An arginine on one of the target's helices stood out in this binding site, met by both a negative charge and an aromatic ring from the binder. The target was a TfoX N-terminal domain-containing protein from Yersinia enterocolitica, and the binder was a nanobody. All structures and binding effects described here were predicted by computer, and none was measured at the bench.

The target sequence: MKKVSEHKIMQARCRFDFLGQITVRSQFGGYGLLANNIMFAVVSEGELYLRANDLVENLFRTRGMVNLVYAKRGLPVSLRYYWVDSALWEDDLALRHFAKQSYKGAKSEVLSKKVPGSFEGFTQS

The starting nanobody: QVQLQESGGGSVQAGGSLRLSCVASGSTSNLLRMDWYRQAPGKQRELVAGIDDDGDTFYGDFVKGRFTISRDNAKNTVYLQMDSLKPEDTAVYYCAAIVRLSMFRMKRYWGHGTQVTVSS

Modelled complex:
Amino acid sequence: MKKVSEHKIMQARCRFDFLGQITVRSQFGGYGLLANNIMFAVVSEGELYLRANDLVENLFRTRGMVNLVYAKRGLPVSLRYYWVDSALWEDDLALRHFAKQSYKGAKSEVLSKKVPGSFEGFTQS
Amino acid sequence: QVQLQESGGGSVQAGGSLRLSCVASGSTSNLLRMDWYRQAPGKQRELVAGIDDDGDTFYGDFVKGRFTISRDNAKNTVYLQMDSLKPEDTAVYYCAAIVRLSMFRMKRYWGHGTQVTVSS
């Protein structure tokens, strides 16, 4: 685990424990954060990204957030994980709200028996 | 590095219009998004409008169709057309841009701001 990501993960565990039991799982290029065994965020290179779905994505975009895009065989692939910049990170009320919405959206997709591709898509890259 | 330069601010009476411009220069090949934010004294900075590299636009709830964001063909300049201005729109307006530095690293740059004053 890179030192800068380890520090961010330690901070995130404390800040998001209101969601439930926080666990960490190594993933391609980063670390998944799970609340109650549901992945709601990732940390990579010291940066935090919140998981989105159709329900919360417009909220994130309207807050000025951008999603991850990576190259797969030379083509861009968008991931539904949205960057938490320093301004949002320092805004405890907004961050708590957005993390809760991210978790709720992820939980809703699991309960609908649709497995969101974000967990598997992140590992495939 | 990215530098952002706003222009077009000024004073106008309620019901008037202004057009803000923001030019991005420097390492702009990986611009992901350009936005307009505003901040009035004693208030938190809030998103006014944004446009991403696909051309999708986003607006704060208070805009209610009064403002329009657009971008030039080179994608280095964004404009904010502000119509039907209200005294509540009085604020410093900031341009912001998000650039991808690497697969998992991004950075937001800010302009210096331009004052918009709407008198009743």
């Amino acid at each position: 685990m890179k030192k800068v990501s380890e520090h961010k993960i330690m901070q995130a565990r404390c800040r998001f424990d209101f969601l439930g039991q926080i666990t960490v799982r190594s993933q391609f290029g980063g670390y998944g954060l799970l609340a109650n065994n549901i992945m709601f965020a990732v940390v990579s290179e010291g940066e935090l990204y919140l998981r989105a779905n159709d329900l919360v994505e417009n909220l994130f975009r309207t807050r000025g957030m951008v999603n991850l895009v990576y190259a797969k065989r030379g083509l861009p692939v968008s991931l539904r994980y949205y960057w938490v910049d320093s301004a949002l990170w320092e805004d405890d009320l907004a961050l708590r709200h957005f993390a809760k919405q991210s978790y709720k959206g992820a939980k809703s997709e699991v309960l609908s028996k649709k497995v969101p591709g974000s967990f598997e898509g992140f590992t495939q890259s | 590095q990215v530098q952002l330069q706003e222009s077009g601010g000024g004073s106008v009476q309620a019901g008037g219009s202004l057009r803000l411009s923001c030019v991005a220069s420097g390492s702009t090949s990986n611009l992901l998004r350009m936005d307009w934010y505003r901040q009035a004294p004693g208030k938190q900075r809030e998103l006014v409008a944004g446009i991403d590299d696909d051309g999708d636009t986003f607006y704060g709830d208070f805009v209610k169709g009064r403002f329009t964001i657009s971008r030039d063909n080179a994608k280095n300049t964004v404009y904010l057309q502000m119509d039907s201005l209200k005294p509540e729109d009085t604020a410093v307006y900031y341009c912001a841009a998000i650039v991808r530095l690497s697969m998992f690293r991004m950075k937001r740059y800010w302009g210096h701001g331009t004052q918009v004053t709407v008198s009743s």

Numbering runs sequentially along each chain, with no antibody scheme. The arginine was the target's Arg61, approached by the nanobody's CDR2 loop. CDR1 lay against the target's Gly64 to Val66, while CDR3 spread over Glu45, Leu68, Trp83 and their neighbours. Every swap was made in the binder, starting from the current lead, the best design up to that point.

The first candidate put valine in place of Phe58, the CDR2 ring resting on the target's Arg61. From what the model said, this likely enhanced binding greatly, and it became the current lead. Val58 touched both Arg61 and Thr62, and the backbone of the binder's Thr57 gained a hydrogen bond to Arg61. The binder's Arg33 traded its hydrogen bonds with the backbone of Arg61 and Met65 for one with Gly64. The smaller side chain probably let CDR2 settle closer to the helix.

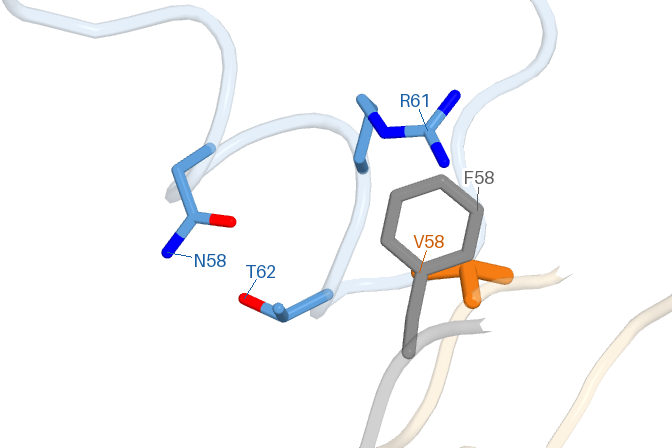
Valine in place of Phe58 near the target's Asn58, Arg61 and Thr62, with the old side chain gray, the new one orange and target residues blue. These views use one predicted model apiece and draw its polar contacts as dashes; the text counts only contacts that most of the models share.

Next came tryptophan in place of Val58, together with glycine in place of Asp56, which formed a salt bridge with the target's Arg61. Introducing the pair brought a decline in predicted binding. Gly56 made no lasting contact, Trp58 missed Thr62, and the Thr57 hydrogen bond disappeared. The binder's Arg33 also sat close to the like charge of Arg61. Lost charge pairing, added bulk or both could have been responsible.

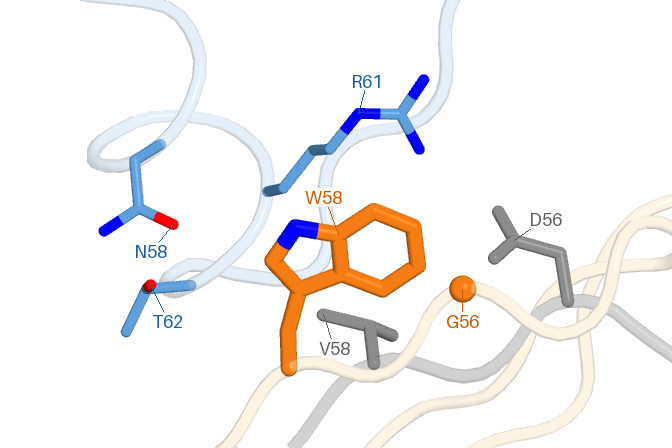
Tryptophan in place of Val58 and glycine in place of Asp56, near the target's Arg61 and Thr62.

Another candidate had phenylalanine in place of Tyr59, which grazed the target's Thr62, and leucine in place of Arg108. That CDR3 arginine hydrogen-bonded to the backbone of Gly64 and formed a salt bridge with Asp85. Against the current lead, its predicted binding was judged far worse. No reliable pose emerged. Leucine can make neither polar interaction, so it was the likelier cause, though it was not tested alone.

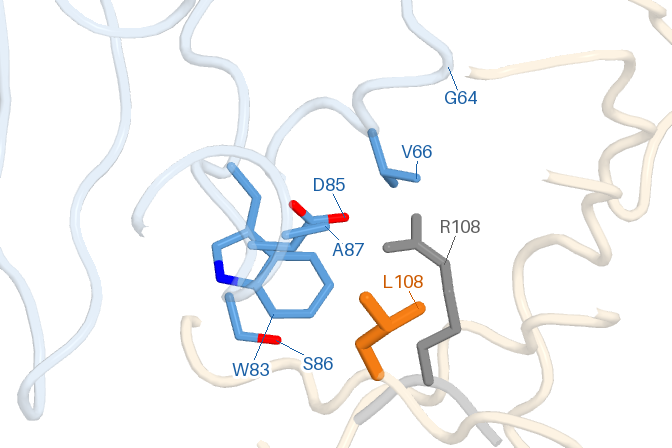
Leucine in place of Arg108, near the target's Gly64, Trp83 and Asp85.

Leucine was then tried in place of Met103, a CDR3 residue lying against the target's Tyr70. With this swap, the model suggested, the binder might well bind far less avidly. Yet Leu103 still touched Tyr70, and the binder's Phe104 now reached it too. The contacts did not explain the drop.

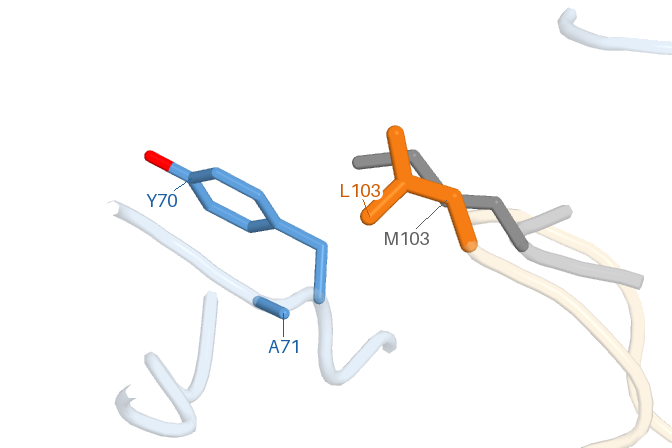
Leucine in place of Met103, beside the target's Tyr70 and Ala71.

Lysine went in place of both Arg100 and Arg105 in CDR3. The former hydrogen-bonded to the backbone of the target's Val69, and the latter leaned on Glu45. Benchmarked against the current lead, the variant ranked about equally for predicted binding and was not kept. Lys100 preserved the hydrogen bond, while Lys105 shifted to a salt bridge with Glu47. Both swaps conserved a long, positive side chain, which may be why so little changed.

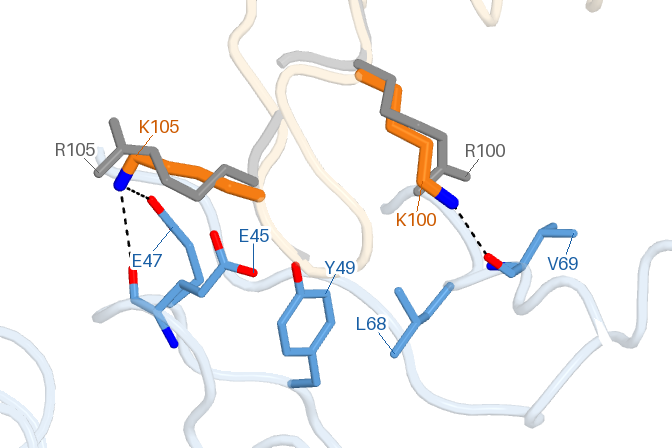
Lysines in place of Arg100 and Arg105, near the target's Glu45, Glu47 and Val69.

The following candidate carried isoleucine in place of Arg100, the partner of the target's Val69, and leucine in place of Lys107, which only brushed Trp83. According to the model, this likely diminished binding severely. The complex could not be placed with confidence. CDR3 had lost two positive charges and a side-chain hydrogen bond donor to Val69, and the effects could not be separated.

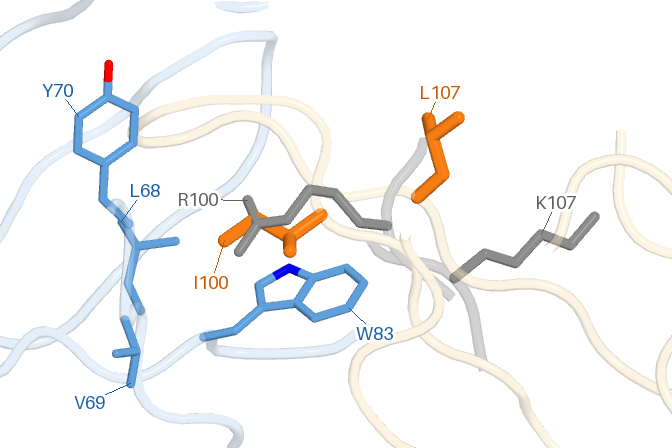
Isoleucine in place of Arg100 and leucine in place of Lys107, near the target's Val69 and Trp83.

Lysine in place of Arg100 returned, now with valine in place of Ile98, a CDR3 residue touching the target's Val66. Introducing these gave an improvement in predicted binding, and the candidate became the current lead. Val98 still met Val66, while Lys100 only skimmed Leu68 and Val69. The binder's Arg108 gained contact with Trp83, and its Arg33 lost the hydrogen bond to Gly64. Trimming one carbon may have let the surrounding side chains fit better.

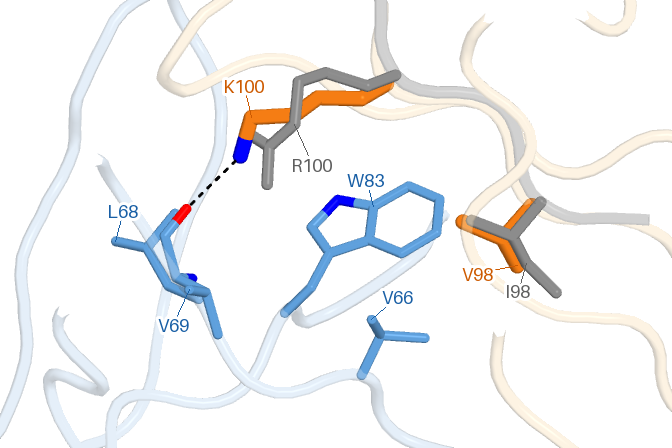
Valine in place of Ile98 and lysine in place of Arg100, near the target's Val66, Leu68, Val69 and Trp83.

Isoleucine was then put back in place of Val98, against the target's Val66, with Lys100 retained. Its computed binding was judged worse than the current lead's. Ile98 still touched Val66, but the binder's Arg33 lost that contact while regaining its bond to Gly64, and Phe104 lost a backbone hydrogen bond to Glu45. This single swap showed that valine itself was favored, perhaps because space was tight.

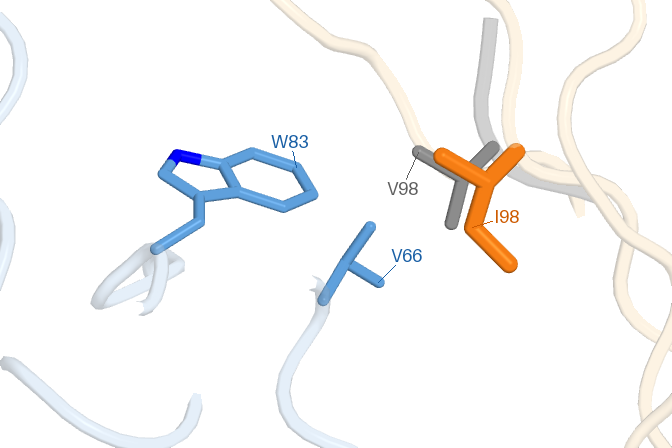
Isoleucine in place of Val98, near the target's Val66 and Trp83.

One candidate combined lysine in place of Arg105, which lay on the target's Glu45 and bonded to it through the backbone, with tyrosine in place of Lys107, at the fringe of Trp83. With these, the binder was expected to bind much as before, so the current lead stayed. Lys105 touched Glu45 and formed a salt bridge with Glu47. Tyr107 hardly reached Trp83, suggesting that the ring found little to do.

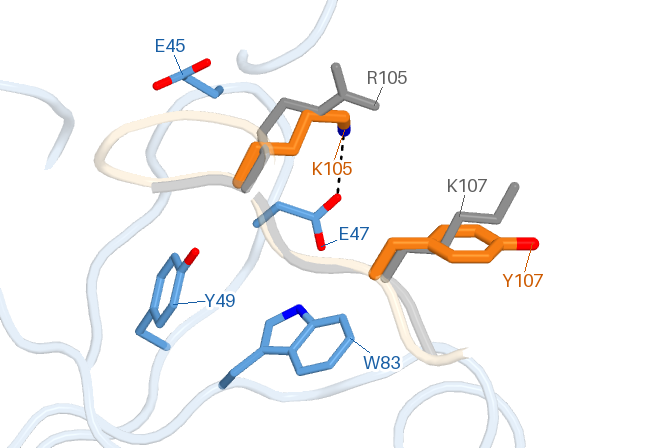
Lysine in place of Arg105 and tyrosine in place of Lys107, near the target's Glu45, Glu47 and Trp83.

Lysine in place of Arg105, the neighbour of the target's Glu45, was also tried alone. It ranked about level with the current lead for predicted binding and was set aside. The salt bridge to Glu47 appeared again, but the Glu45 contacts went. Exposed salt bridges often gain little, since both charges must shed some water to pair.

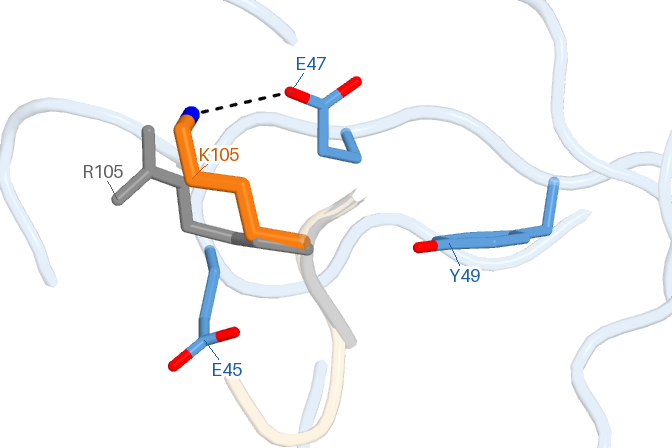
Lysine in place of Arg105, near the target's Glu45, Glu47 and Tyr49.

Next, aspartate went in place of Ser102, which hydrogen-bonded to the target's Glu45, and tyrosine in place of Phe104. That CDR3 ring nestled among Gly29, Ser44, Glu45, Leu68 and Phe122, with backbone hydrogen bonds to Glu45 and Tyr49. The model said this likely weakened binding sharply. Asp102 held no stable contact, and Tyr104 lost Leu68 and the bond to Glu45. Repulsion between the two acids, or a hydroxyl crowding the pocket, could each account for it.

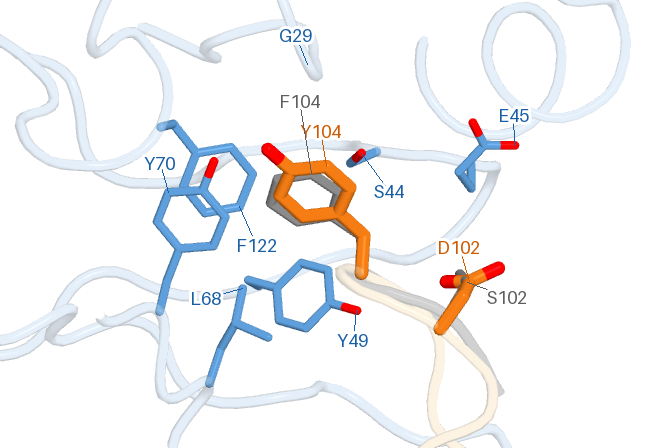
Tyrosine in place of Phe104 and aspartate in place of Ser102, near the target's Gly29, Glu45, Leu68 and Phe122.

Glutamate was then tried in place of Met103, against the target's Tyr70. Introducing it produced no real shift in predicted binding, and methionine stayed. Glu103 still lay on Tyr70, so a hydrophobic side chain seemed unnecessary. Methionine and glutamate both begin with two unbranched carbons, whereas leucine forks earlier, which might explain their different outcomes.

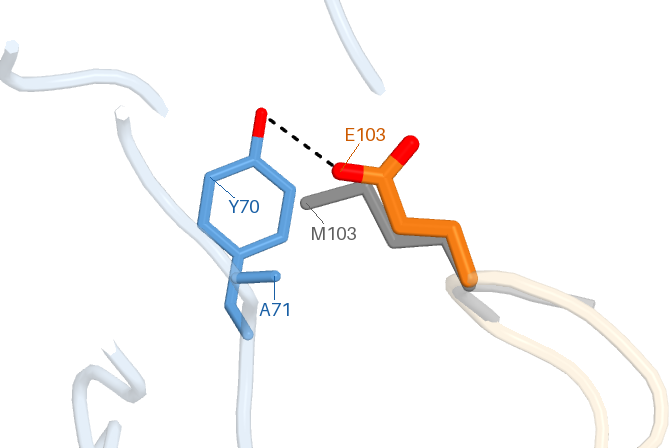
Glutamate in place of Met103, beside the target's Tyr70 and Ala71.

A further candidate had leucine in place of Val58, which touched the target's Arg61 and Thr62, and isoleucine in place of Met106, which lay across Tyr49, Val66 and Trp83. Its modelled binding was judged far worse than the current lead's. There was no dependable pose to inspect. Leucine may have been too long, or isoleucine too stiff to follow methionine's path.

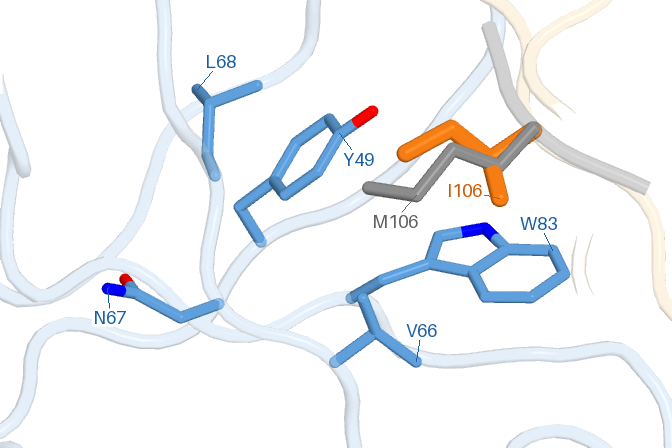
Isoleucine in place of Met106, laid onto the earlier design's pose near the target's Tyr49, Val66 and Trp83.

Isoleucine in place of Val58, on the target's helix, was paired with leucine in place of Phe104, in the pocket by Leu68 and Phe122. With both, the binder was predicted to bind much less avidly. The model settled on no convincing arrangement. Leucine probably could not fill the space of a flat ring, though Ile58 may have shared the blame.

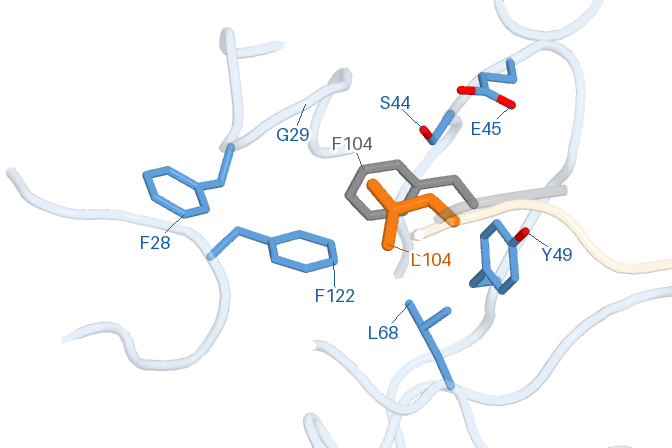
Leucine in place of Phe104, near the target's Gly29, Ser44, Leu68 and Phe122.

Threonine in place of Val58, beside the target's Arg61 and Thr62, came with tyrosine in place of Arg108, which engaged Gly64, Trp83 and Asp85. The variant ranked far below the current lead for predicted binding. Its pose was too uncertain to read. Threonine keeps valine's shape but adds polarity, and tyrosine cannot form the salt bridge. Both candidates lacking Arg108 fared badly, although each carried a second swap.

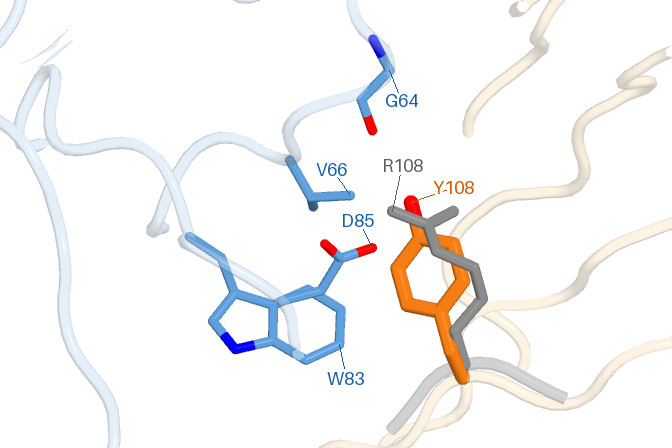
Tyrosine in place of Arg108, laid onto the earlier design's pose near the target's Gly64, Trp83 and Asp85.

Then came isoleucine in place of Leu32, a CDR1 residue just brushing the target's Val66, and glycine in place of Asp54, a CDR2 residue with no lasting target contact. By the model's account, this likely enhanced binding, and it became the current lead. Neither new residue gained a contact, and the binder's Val98 lost its touch on Val66. The contacts left the gain unexplained, though altered loop shape was one possibility.

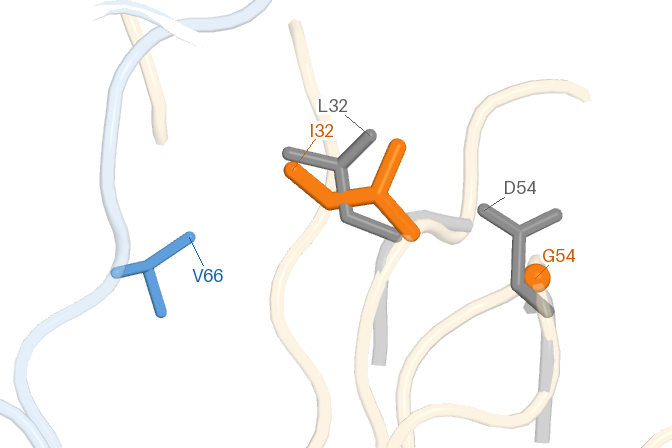
Isoleucine in place of Leu32 and glycine in place of Asp54, with the target's Val66.

Glycine went in place of Thr57, whose backbone bonded to the target's Arg61, and isoleucine in place of Tyr59, which grazed Thr62. Introducing them gave no clear shift in predicted binding, and they were not kept. Gly57 preserved the hydrogen bond, Ile59 remained marginal, and the binder's Met106 picked up Leu68. A backbone bond needs no particular side chain, which probably explained the tolerance at position 57.

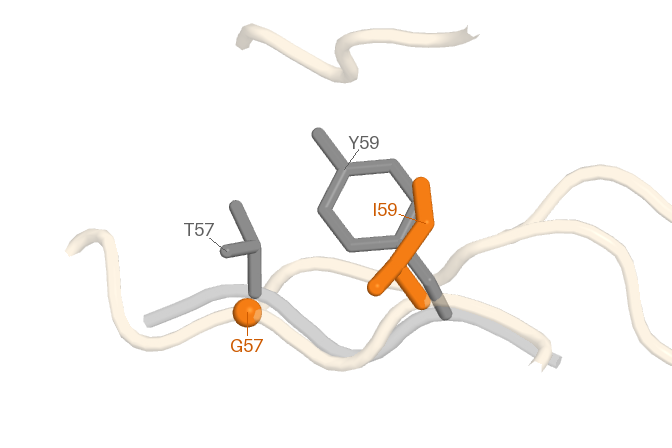
Glycine in place of Thr57 and isoleucine in place of Tyr59, with no target residue close enough to be drawn.

The best design overall therefore carried Ile32, Gly54, Val58, Val98 and Lys100. It was predicted to bind far better than the starting nanobody, with a confidently modelled interface.

Its sequence: QVQLQESGGGSVQAGGSLRLSCVASGSTSNLIRMDWYRQAPGKQRELVAGIDDGGDTVYGDFVKGRFTISRDNAKNTVYLQMDSLKPEDTAVYYCAAVVKLSMFRMKRYWGHGTQVTVSS

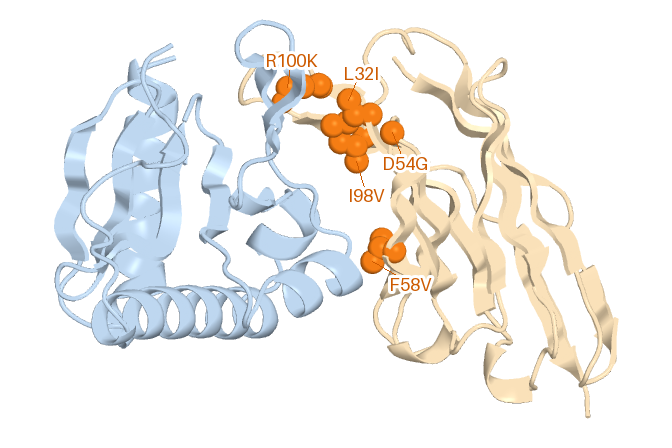
The whole final complex, with the target pale blue, the binder pale orange and side chains that differ from the start as orange spheres.

For this target, the predictions favored compact valines at binder positions 58, against the target's Arg61 and Thr62, and 98, near Val66. They also favored keeping the binder's Phe104 in the pocket by Leu68 and Phe122, its flexible Met106 across Tyr49, Val66 and Trp83, and its polar pairings: Asp56 with Arg61, Ser102 with Glu45, Arg108 with Asp85, and a long positive side chain at 100 with the Val69 backbone. The evidence for keeping these came from paired swaps, so it was less certain. Ile32 and Gly54 were favored as a pair, while binder positions 57, 59, 105 and 107 tolerated some change.

The clearest things to avoid in the binder were phenylalanine at 58, isoleucine at 98 and leucine at 103. More tentatively, the predictions argued against placing an acid at 102, replacing the phenylalanine at 104, or removing the positive charge at 100 or 108.